# Side-chain replacements in a nanobody designed against 2-hydroxy-3-oxopropionate reductase

The starting design is a 122-residue nanobody (VHH) modelled against a helix-and-loop surface of 2-hydroxy-3-oxopropionate reductase from *Moorella humiferrea*. The target sequence may represent only one domain of the enzyme.

Target sequence: MKFGFIGLGKMGGGLARNLIRSGYEVKLYDLNPAAIEASLKVGGKKADSAAEAASDVDALFTSLPLPQDLKNLLLGENGLYNVMKVGSTLIDVSTIVTLPRFVGHRVKSV

Starting nanobody: QVQLVESGGGLVQAGASLRLSCAASGSSIFAEWGVFGWYRQAPGKQRELVAAIRNRNNSTNYADSVKGRFTISRDRAKNMVYLQMNSLKPEDTAVYYCNFVAMEDIELERSWGQGTQVTVSS

Here is the predicted structure of the unmutated complex.
Amino acid sequence: MKFGFIGLGKMGGGLARNLIRSGYEVKLYDLNPAAIEASLKVGGKKADSAAEAASDVDALFTSLPLPQDLKNLLLGENGLYNVMKVGSTLIDVSTIVTLPRFVGHRVKSV
Amino acid sequence: QVQLVESGGGLVQAGASLRLSCAASGSSIFAEWGVFGWYRQAPGKQRELVAAIRNRNNSTNYADSVKGRFTISRDRAKNMVYLQMNSLKPEDTAVYYCNFVAMEDIELERSWGQGTQVTVSS
């Protein structure tokens, strides 16, 4: 399984390193390049953009400071809603209650 | 919840113009982070984004294959989204779908219209 991870601050970084240590391929992106250094050292892969981190993955993890940051990431200019492959999962860990959310065409079909 | 009804498709000759319309209704069509889009699907191909317009700031995106020829626009008073298609080519032949996407709580919500056929003959 391939994962993307966007937001590698204190909480996100710790979770990302746990995923990497568990043997998953994890593509890492943060606006601050220094934020991914610890996760690179344990075997994470660098992504040069949010779009690269979200491309061709089975799940995308997000850990962002504000709810508006997630909305902008998904629905803003160049929003990832149009990058993620059909059937992939969005896992936003910045909320207190961690529940899987699905992003993609298949999840939202009515 | 959101209803989208496309119209304006048809058969035209290469080089012609056509304007697609999408009538939108529903309480969430004005969501701050809502995005209207036109997608198309040609036979044997995947559905692809053609153009998008964002509620937040009216900024737009276009597929490279249509830049300079197609224009997405919106009439908020009439709840209409338009796709002006100029200099049409046979490769523009497809079913065109109106789409709306927004975030409801923690879920991404997406709505589709029925589609309208555009056929461009040489």

Numbering is sequential along each chain and follows no antibody scheme. All structures and binding outcomes here come from computation, and none is a measurement.

In CDR1 of the binder, W33 lies against target K71, N72 and L75, with V35 also meeting L75. R54 in CDR2 rests on the target loop at G76 and E77. Framework residues Y39 and L49 reach target N82, the former through a hydrogen bond. In CDR3, M103 covers target L70, K71 and L74, V101 and L108 touch L75 and Y81, and R110 lies along Y81 and hydrogen-bonds to its backbone.

Each mutant is built on, and compared with, the current lead, which is initially this design.

## 1. W33->L

The CDR1 replacement W33->L ranks far worse, and the starting design is retained. Tryptophan spreads its indole ring across target K71, N72 and L75, whereas the leucine mutant cannot be placed reliably on the target. Leucine is hydrophobic too, but probably too small to cover this stretch of helix.

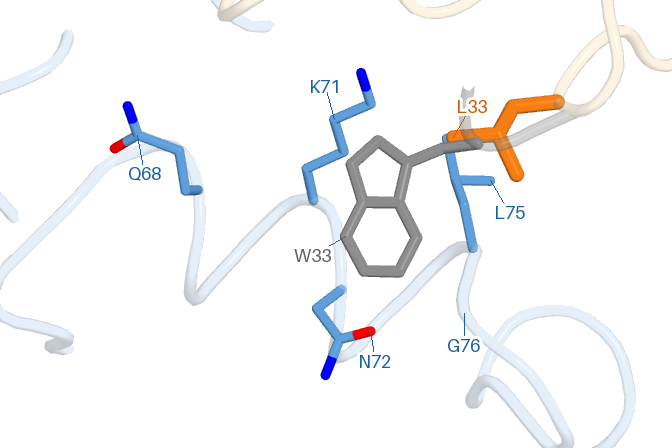
W33->L near target K71, N72 and L75, with the old side chain in gray, the new one in orange and target residues in blue. These views use one predicted model apiece and draw its polar contacts as dashes; some don't hold up in repeat predictions, and the text doesn't count them.

## 2. R110->E

With R110->E in CDR3, predicted affinity increases greatly, and this mutant becomes the current lead. Arginine hydrogen-bonds to the backbone of target Y81; glutamate also bonds to Y81 and still lies against it. Binder N99 gains its own hydrogen bond to Y81, and framework Y39 and R47 now reach target V86. Binder M103 loses target L74, and L108 loses L75.

The shorter, acidic side chain may allow a better polar arrangement around the tyrosine, outweighing the lost hydrophobic contacts.

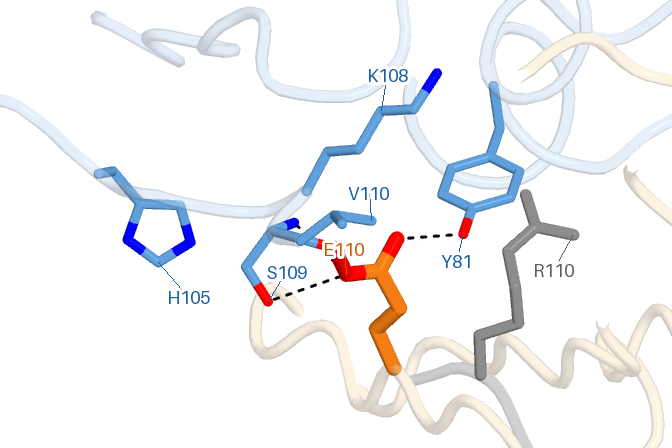
R110->E with target Y81, H105 and K108.

## 3. R54->K

R54->K, in CDR2, is predicted to be neutral and is not carried forward. Lysine keeps arginine's contact with target G76 and E77 but lacks its hydrogen bond to the G76 backbone. Elsewhere, binder Q46 meets target K85. That bond appears dispensable when a long, positively charged side chain remains beside the acidic E77.

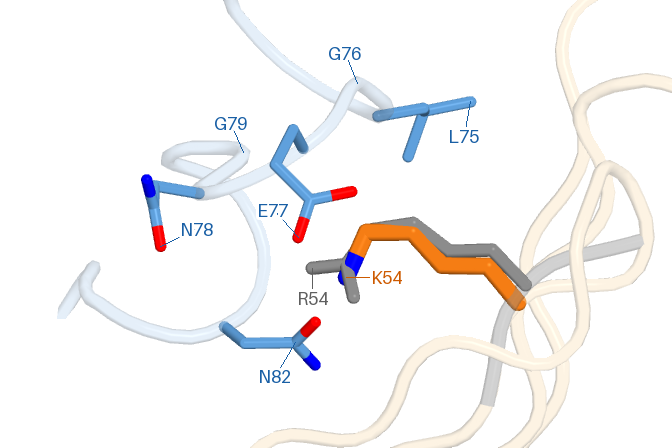
R54->K beside target G76, E77 and N78.

## 4. L108->V

The mutant carrying L108->V ranks worse, so leucine stays. In the current lead this CDR3 residue only grazes target K108, and valine makes similarly marginal contact with target R106. These contacts do not explain the decline, although a β-branched residue might alter the shape of the loop.

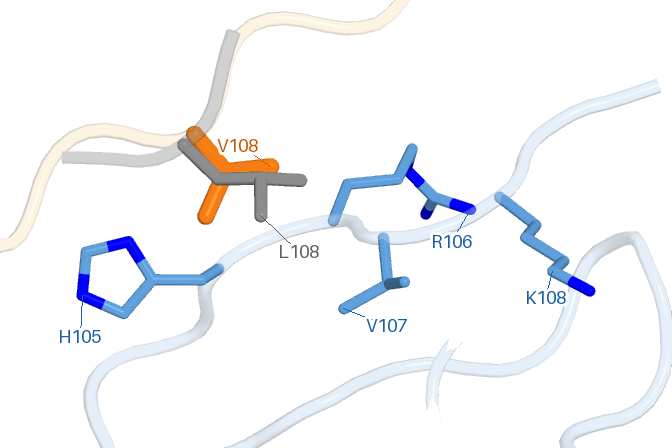
L108->V near target R106 and K108.

## 5. I106->L

Predicted affinity is essentially unchanged by I106->L in CDR3, and the current lead is kept. Isoleucine rests on target T95, while leucine meets P67. Binder R54 gains a hydrogen bond to target N82, and binder N99 no longer sits closely against Y81. The position seems to accept either branching pattern in an aliphatic side chain of this size.

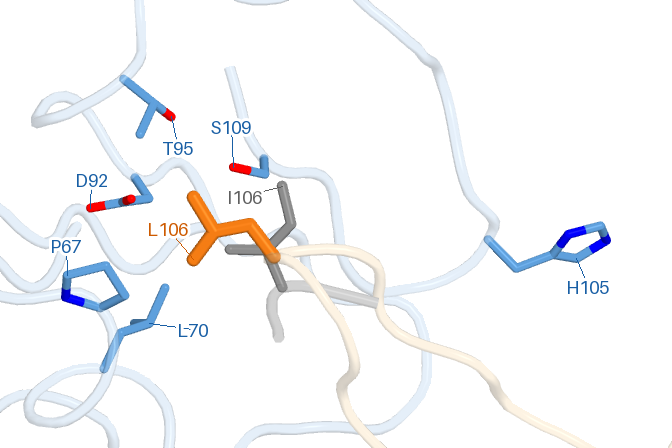
I106->L with target P67, L70 and T95.

## 6. I106->A

I106->A is predicted to be strongly deleterious and is discarded. Isoleucine reaches target T95, but with alanine the model finds no dependable binding arrangement. Since leucine is tolerated, the likely requirement is hydrophobic bulk, either to meet the target or to support CDR3.

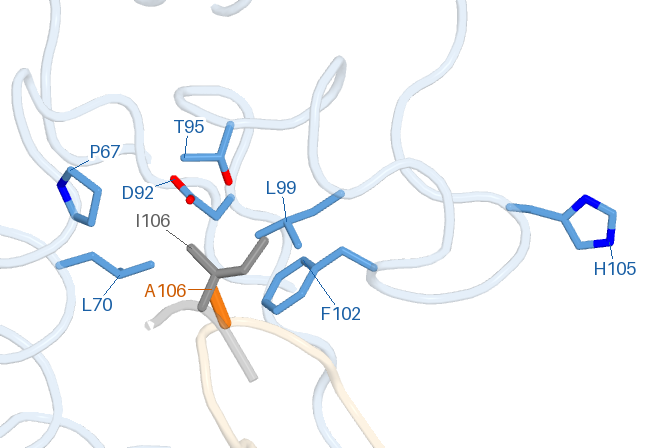
I106->A near target P67, T95 and F102.

## 7. V101->L

Predicted affinity decreases with the CDR3 replacement V101->L, which is not adopted. Valine touches both L75 and Y81 of the target. Leucine keeps L75 but trades Y81 for F102, and the nanobody shifts position.

Binder V35 and A52 now meet target Y81, and N61 meets N82. However, binder Y39 loses its hydrogen bond to N82, and N99 loses both its bond and its close contact with Y81. The extra carbon may crowd a site that valine already fills.

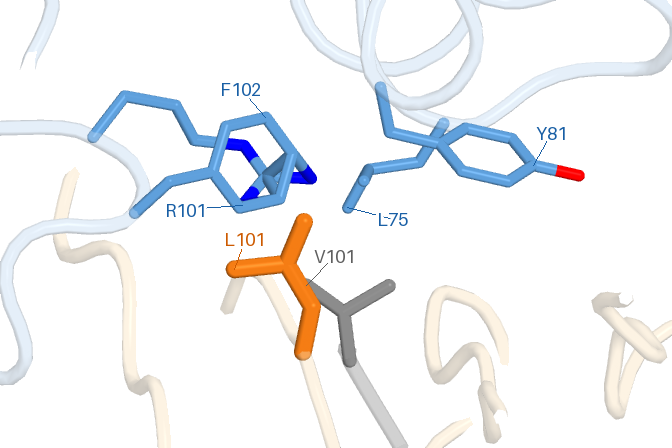
V101->L with target L75, Y81 and F102.

## 8. W33->F

W33->F ranks far worse, leaving tryptophan in place. Phenylalanine preserves the contacts with target K71, N72 and L75 and adds G76. Further away, binder R54 parts from target E77, and N99 no longer bonds to or rests on Y81. Together with the leucine result, this suggests that the full-sized indole helps seat the rest of the interface, which a smaller aromatic ring fails to do.

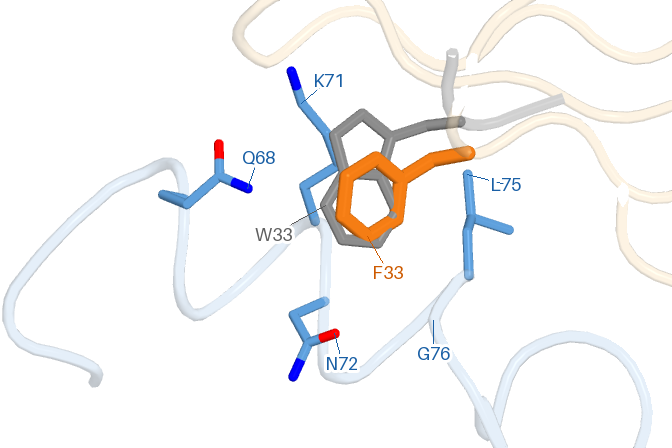
W33->F against target K71, N72, L75 and G76.

## 9. D105->N

Replacing the CDR3 aspartate with its amide, D105->N, is predicted to be harmful, and the current lead stands. Both side chains only brush target K71, yet the binder settles differently. Binder E110 loses its hydrogen bond and contact with target Y81, which V35 and Y39 now touch, and R54 takes over from Y39 in bonding to target N82.

The negative charge may help orient CDR3 through attraction to K71, though so faint a contact leaves this uncertain.

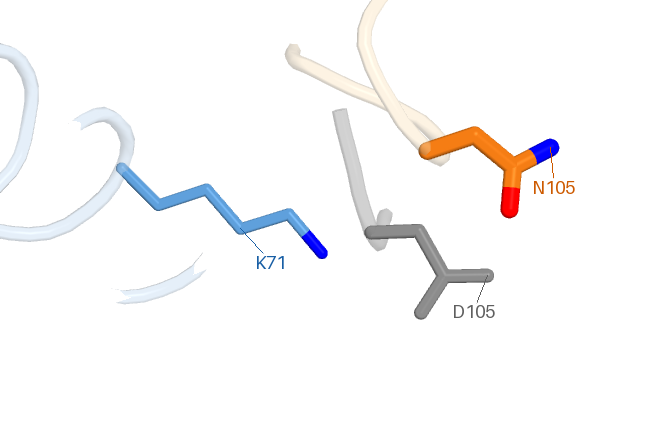
D105->N near target K71.

## 10. V101->S

V101->S causes a large decrease in predicted affinity and is dropped. Valine supplies a nonpolar surface to target L75 and Y81, and the serine mutant yields no trustworthy model of the complex. A small hydroxyl-bearing side chain probably leaves these residues poorly covered. With leucine also disfavored, the site appears selective for both size and hydrophobicity.

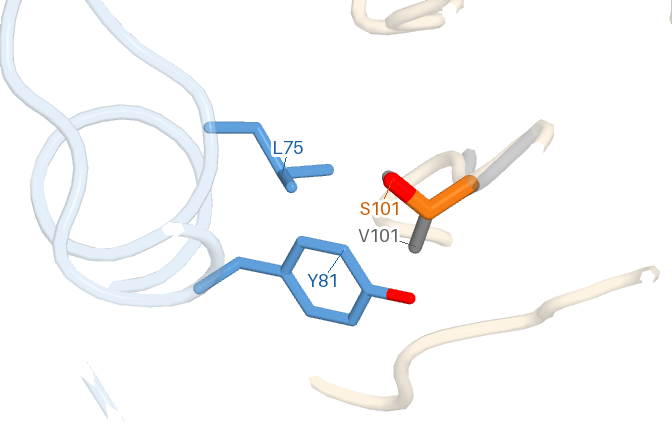
V101->S with target L75 and Y81, the mutant overlaid on the earlier design's pose.

## 11. E110->F

The E110->F mutant ranks far worse, so glutamate is retained. Phenylalanine still lies against target Y81 but cannot form glutamate's side-chain hydrogen bond. The binder moves, and although its L108 regains target L75, N99 loses its bond to Y81 while Y39 and R47 leave V86.

These are the contacts that appeared when glutamate replaced arginine. Their absence with both alternatives suggests that the carboxylate helps organize this part of the interface.

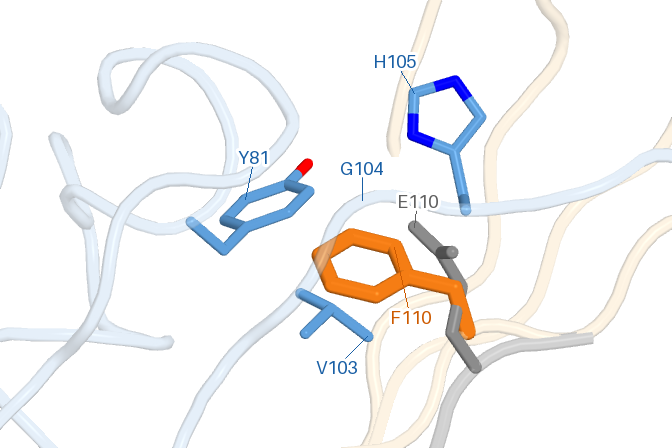
E110->F with target Y81 and H105, the old binder overlaid on the new pose.

## 12. R54->F

R54->F is predicted to be very harmful and is set aside. Arginine lies over target G76 and E77 and bonds to the G76 backbone, whereas the phenylalanine mutant has no well-defined placement. A rigid, uncharged ring probably suits this polar loop less well than flexible, basic arginine or lysine.

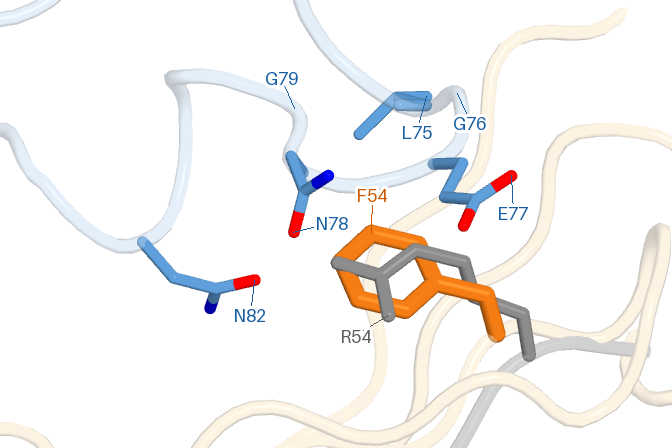
R54->F beside target G76, E77 and N78.

## 13. N55->T

N55->T, in CDR2, is predicted to be beneficial, and the mutant, which also carries R110->E, becomes the current lead. Neither asparagine nor threonine makes persistent contact with the target, so direct contacts do not account for the gain. Threonine might favor a loop conformation that positions the adjacent binder R54, but this is conjecture.

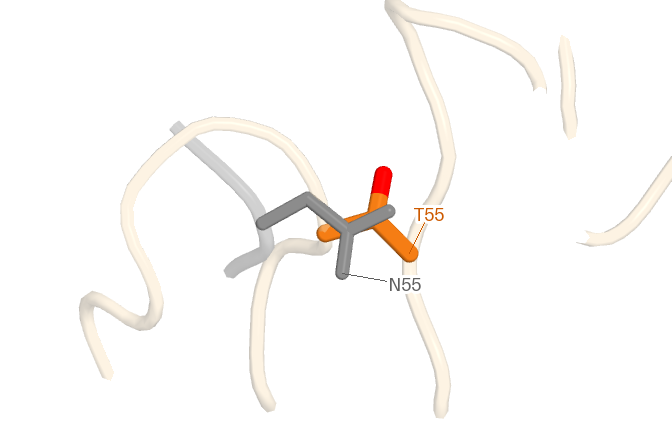
N55->T, with no target residue close enough to be drawn.

## 14. W33->L

Introduced into the lead bearing T55 and E110, W33->L ranks far worse and is not kept. Tryptophan here spans target Q68 as well as K71, N72 and L75, while leucine again gives no reliable complex. The improvements elsewhere apparently cannot compensate for losing the broad ring.

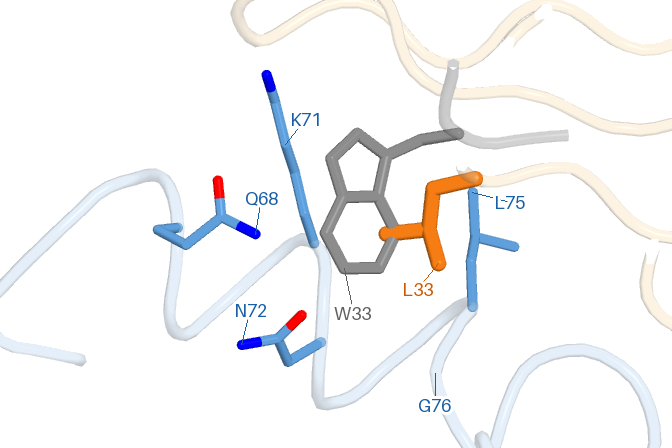
W33->L near target Q68, K71, N72 and L75.

## 15. N99->V

Predicted affinity decreases sharply with N99->V in CDR3, and asparagine remains. Its amide hydrogen-bonds to target Y81 and sits closely against it. Valine offers no side-chain donor or acceptor and scarcely reaches the tyrosine. The result suggests that Y81 needs a polar partner here, alongside the hydrophobic contact from binder V101.

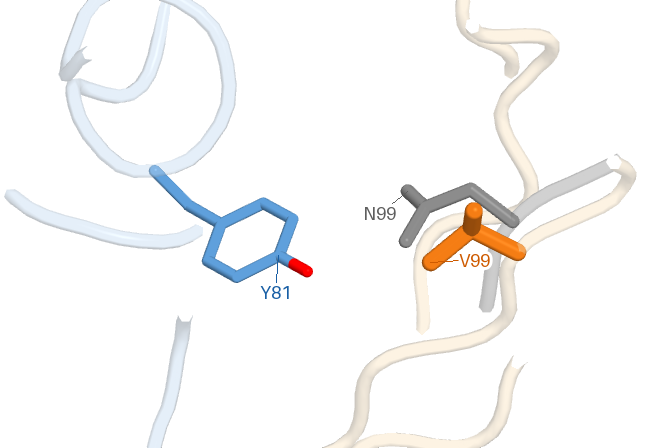
N99->V beside target Y81.

## 16. R54->Y

R54->Y is predicted to be strongly deleterious, so the current lead is unchanged. In this lead, arginine bonds to the backbone of target L75 and G76 and rests on G76 and E77. Tyrosine instead contacts L75, G79 and N82, hydrogen-bonding to the G79 backbone and to N82.

Binder W33 gains target G76, A52 meets N82, and N61 bonds to N82. In exchange, binder Y39 and N99 lose their bonds to N82 and Y81, respectively, and V101 loses L75. The new contacts apparently cannot make up for those displaced. Both aromatic replacements also remove the positive charge near E77 that lysine preserves.

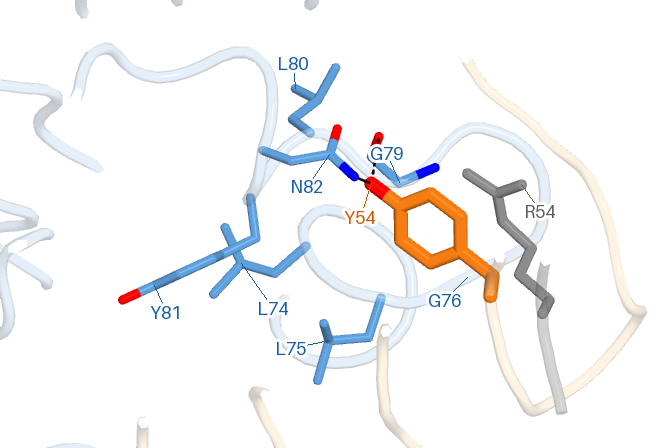
R54->Y with target L75, G76, G79 and N82.

## Final design and interface preferences

The best design overall is the starting nanobody with N55->T + R110->E. It ranks far better than the start, and its interface is predicted with moderate confidence.

Final sequence: QVQLVESGGGLVQAGASLRLSCAASGSSIFAEWGVFGWYRQAPGKQRELVAAIRTRNNSTNYADSVKGRFTISRDRAKNMVYLQMNSLKPEDTAVYYCNFVAMEDIELEESWGQGTQVTVSS

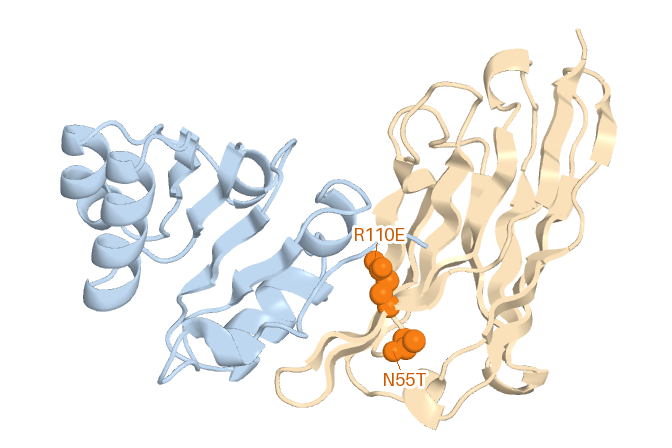
The whole final complex, with the target in pale blue, the binder in pale orange and the side chains from N55->T + R110->E as orange spheres.

The predictions favor a binder that covers target L75 with hydrophobic side chains and gives Y81 both nonpolar contact and hydrogen-bonding partners. This means tryptophan at binder position 33 across the Q68–L75 helical surface, compact valine at 101 against L75 and Y81, and N99 and E110 bonding to Y81. The target's G76–E77 loop is best matched by a flexible, basic residue at binder position 54, either arginine or lysine.

Binder position 106, which meets target F102 in the final model, accepts isoleucine or leucine. T55, D105 and L108 are preferred over the alternatives tried despite little or no direct contact. Binder V35, M103 and the framework residues around target N82 and V86 complete the interface but are not varied.

The changes to avoid, according to these predictions, are shrinking W33 or I106, enlarging V101 or making it polar, placing an aromatic ring at 54, and giving up the polar groups of N99 and E110. New contacts are a poor guide in themselves, since several mutants gain them and still rank worse when the hydrogen bonds to target Y81 are disturbed.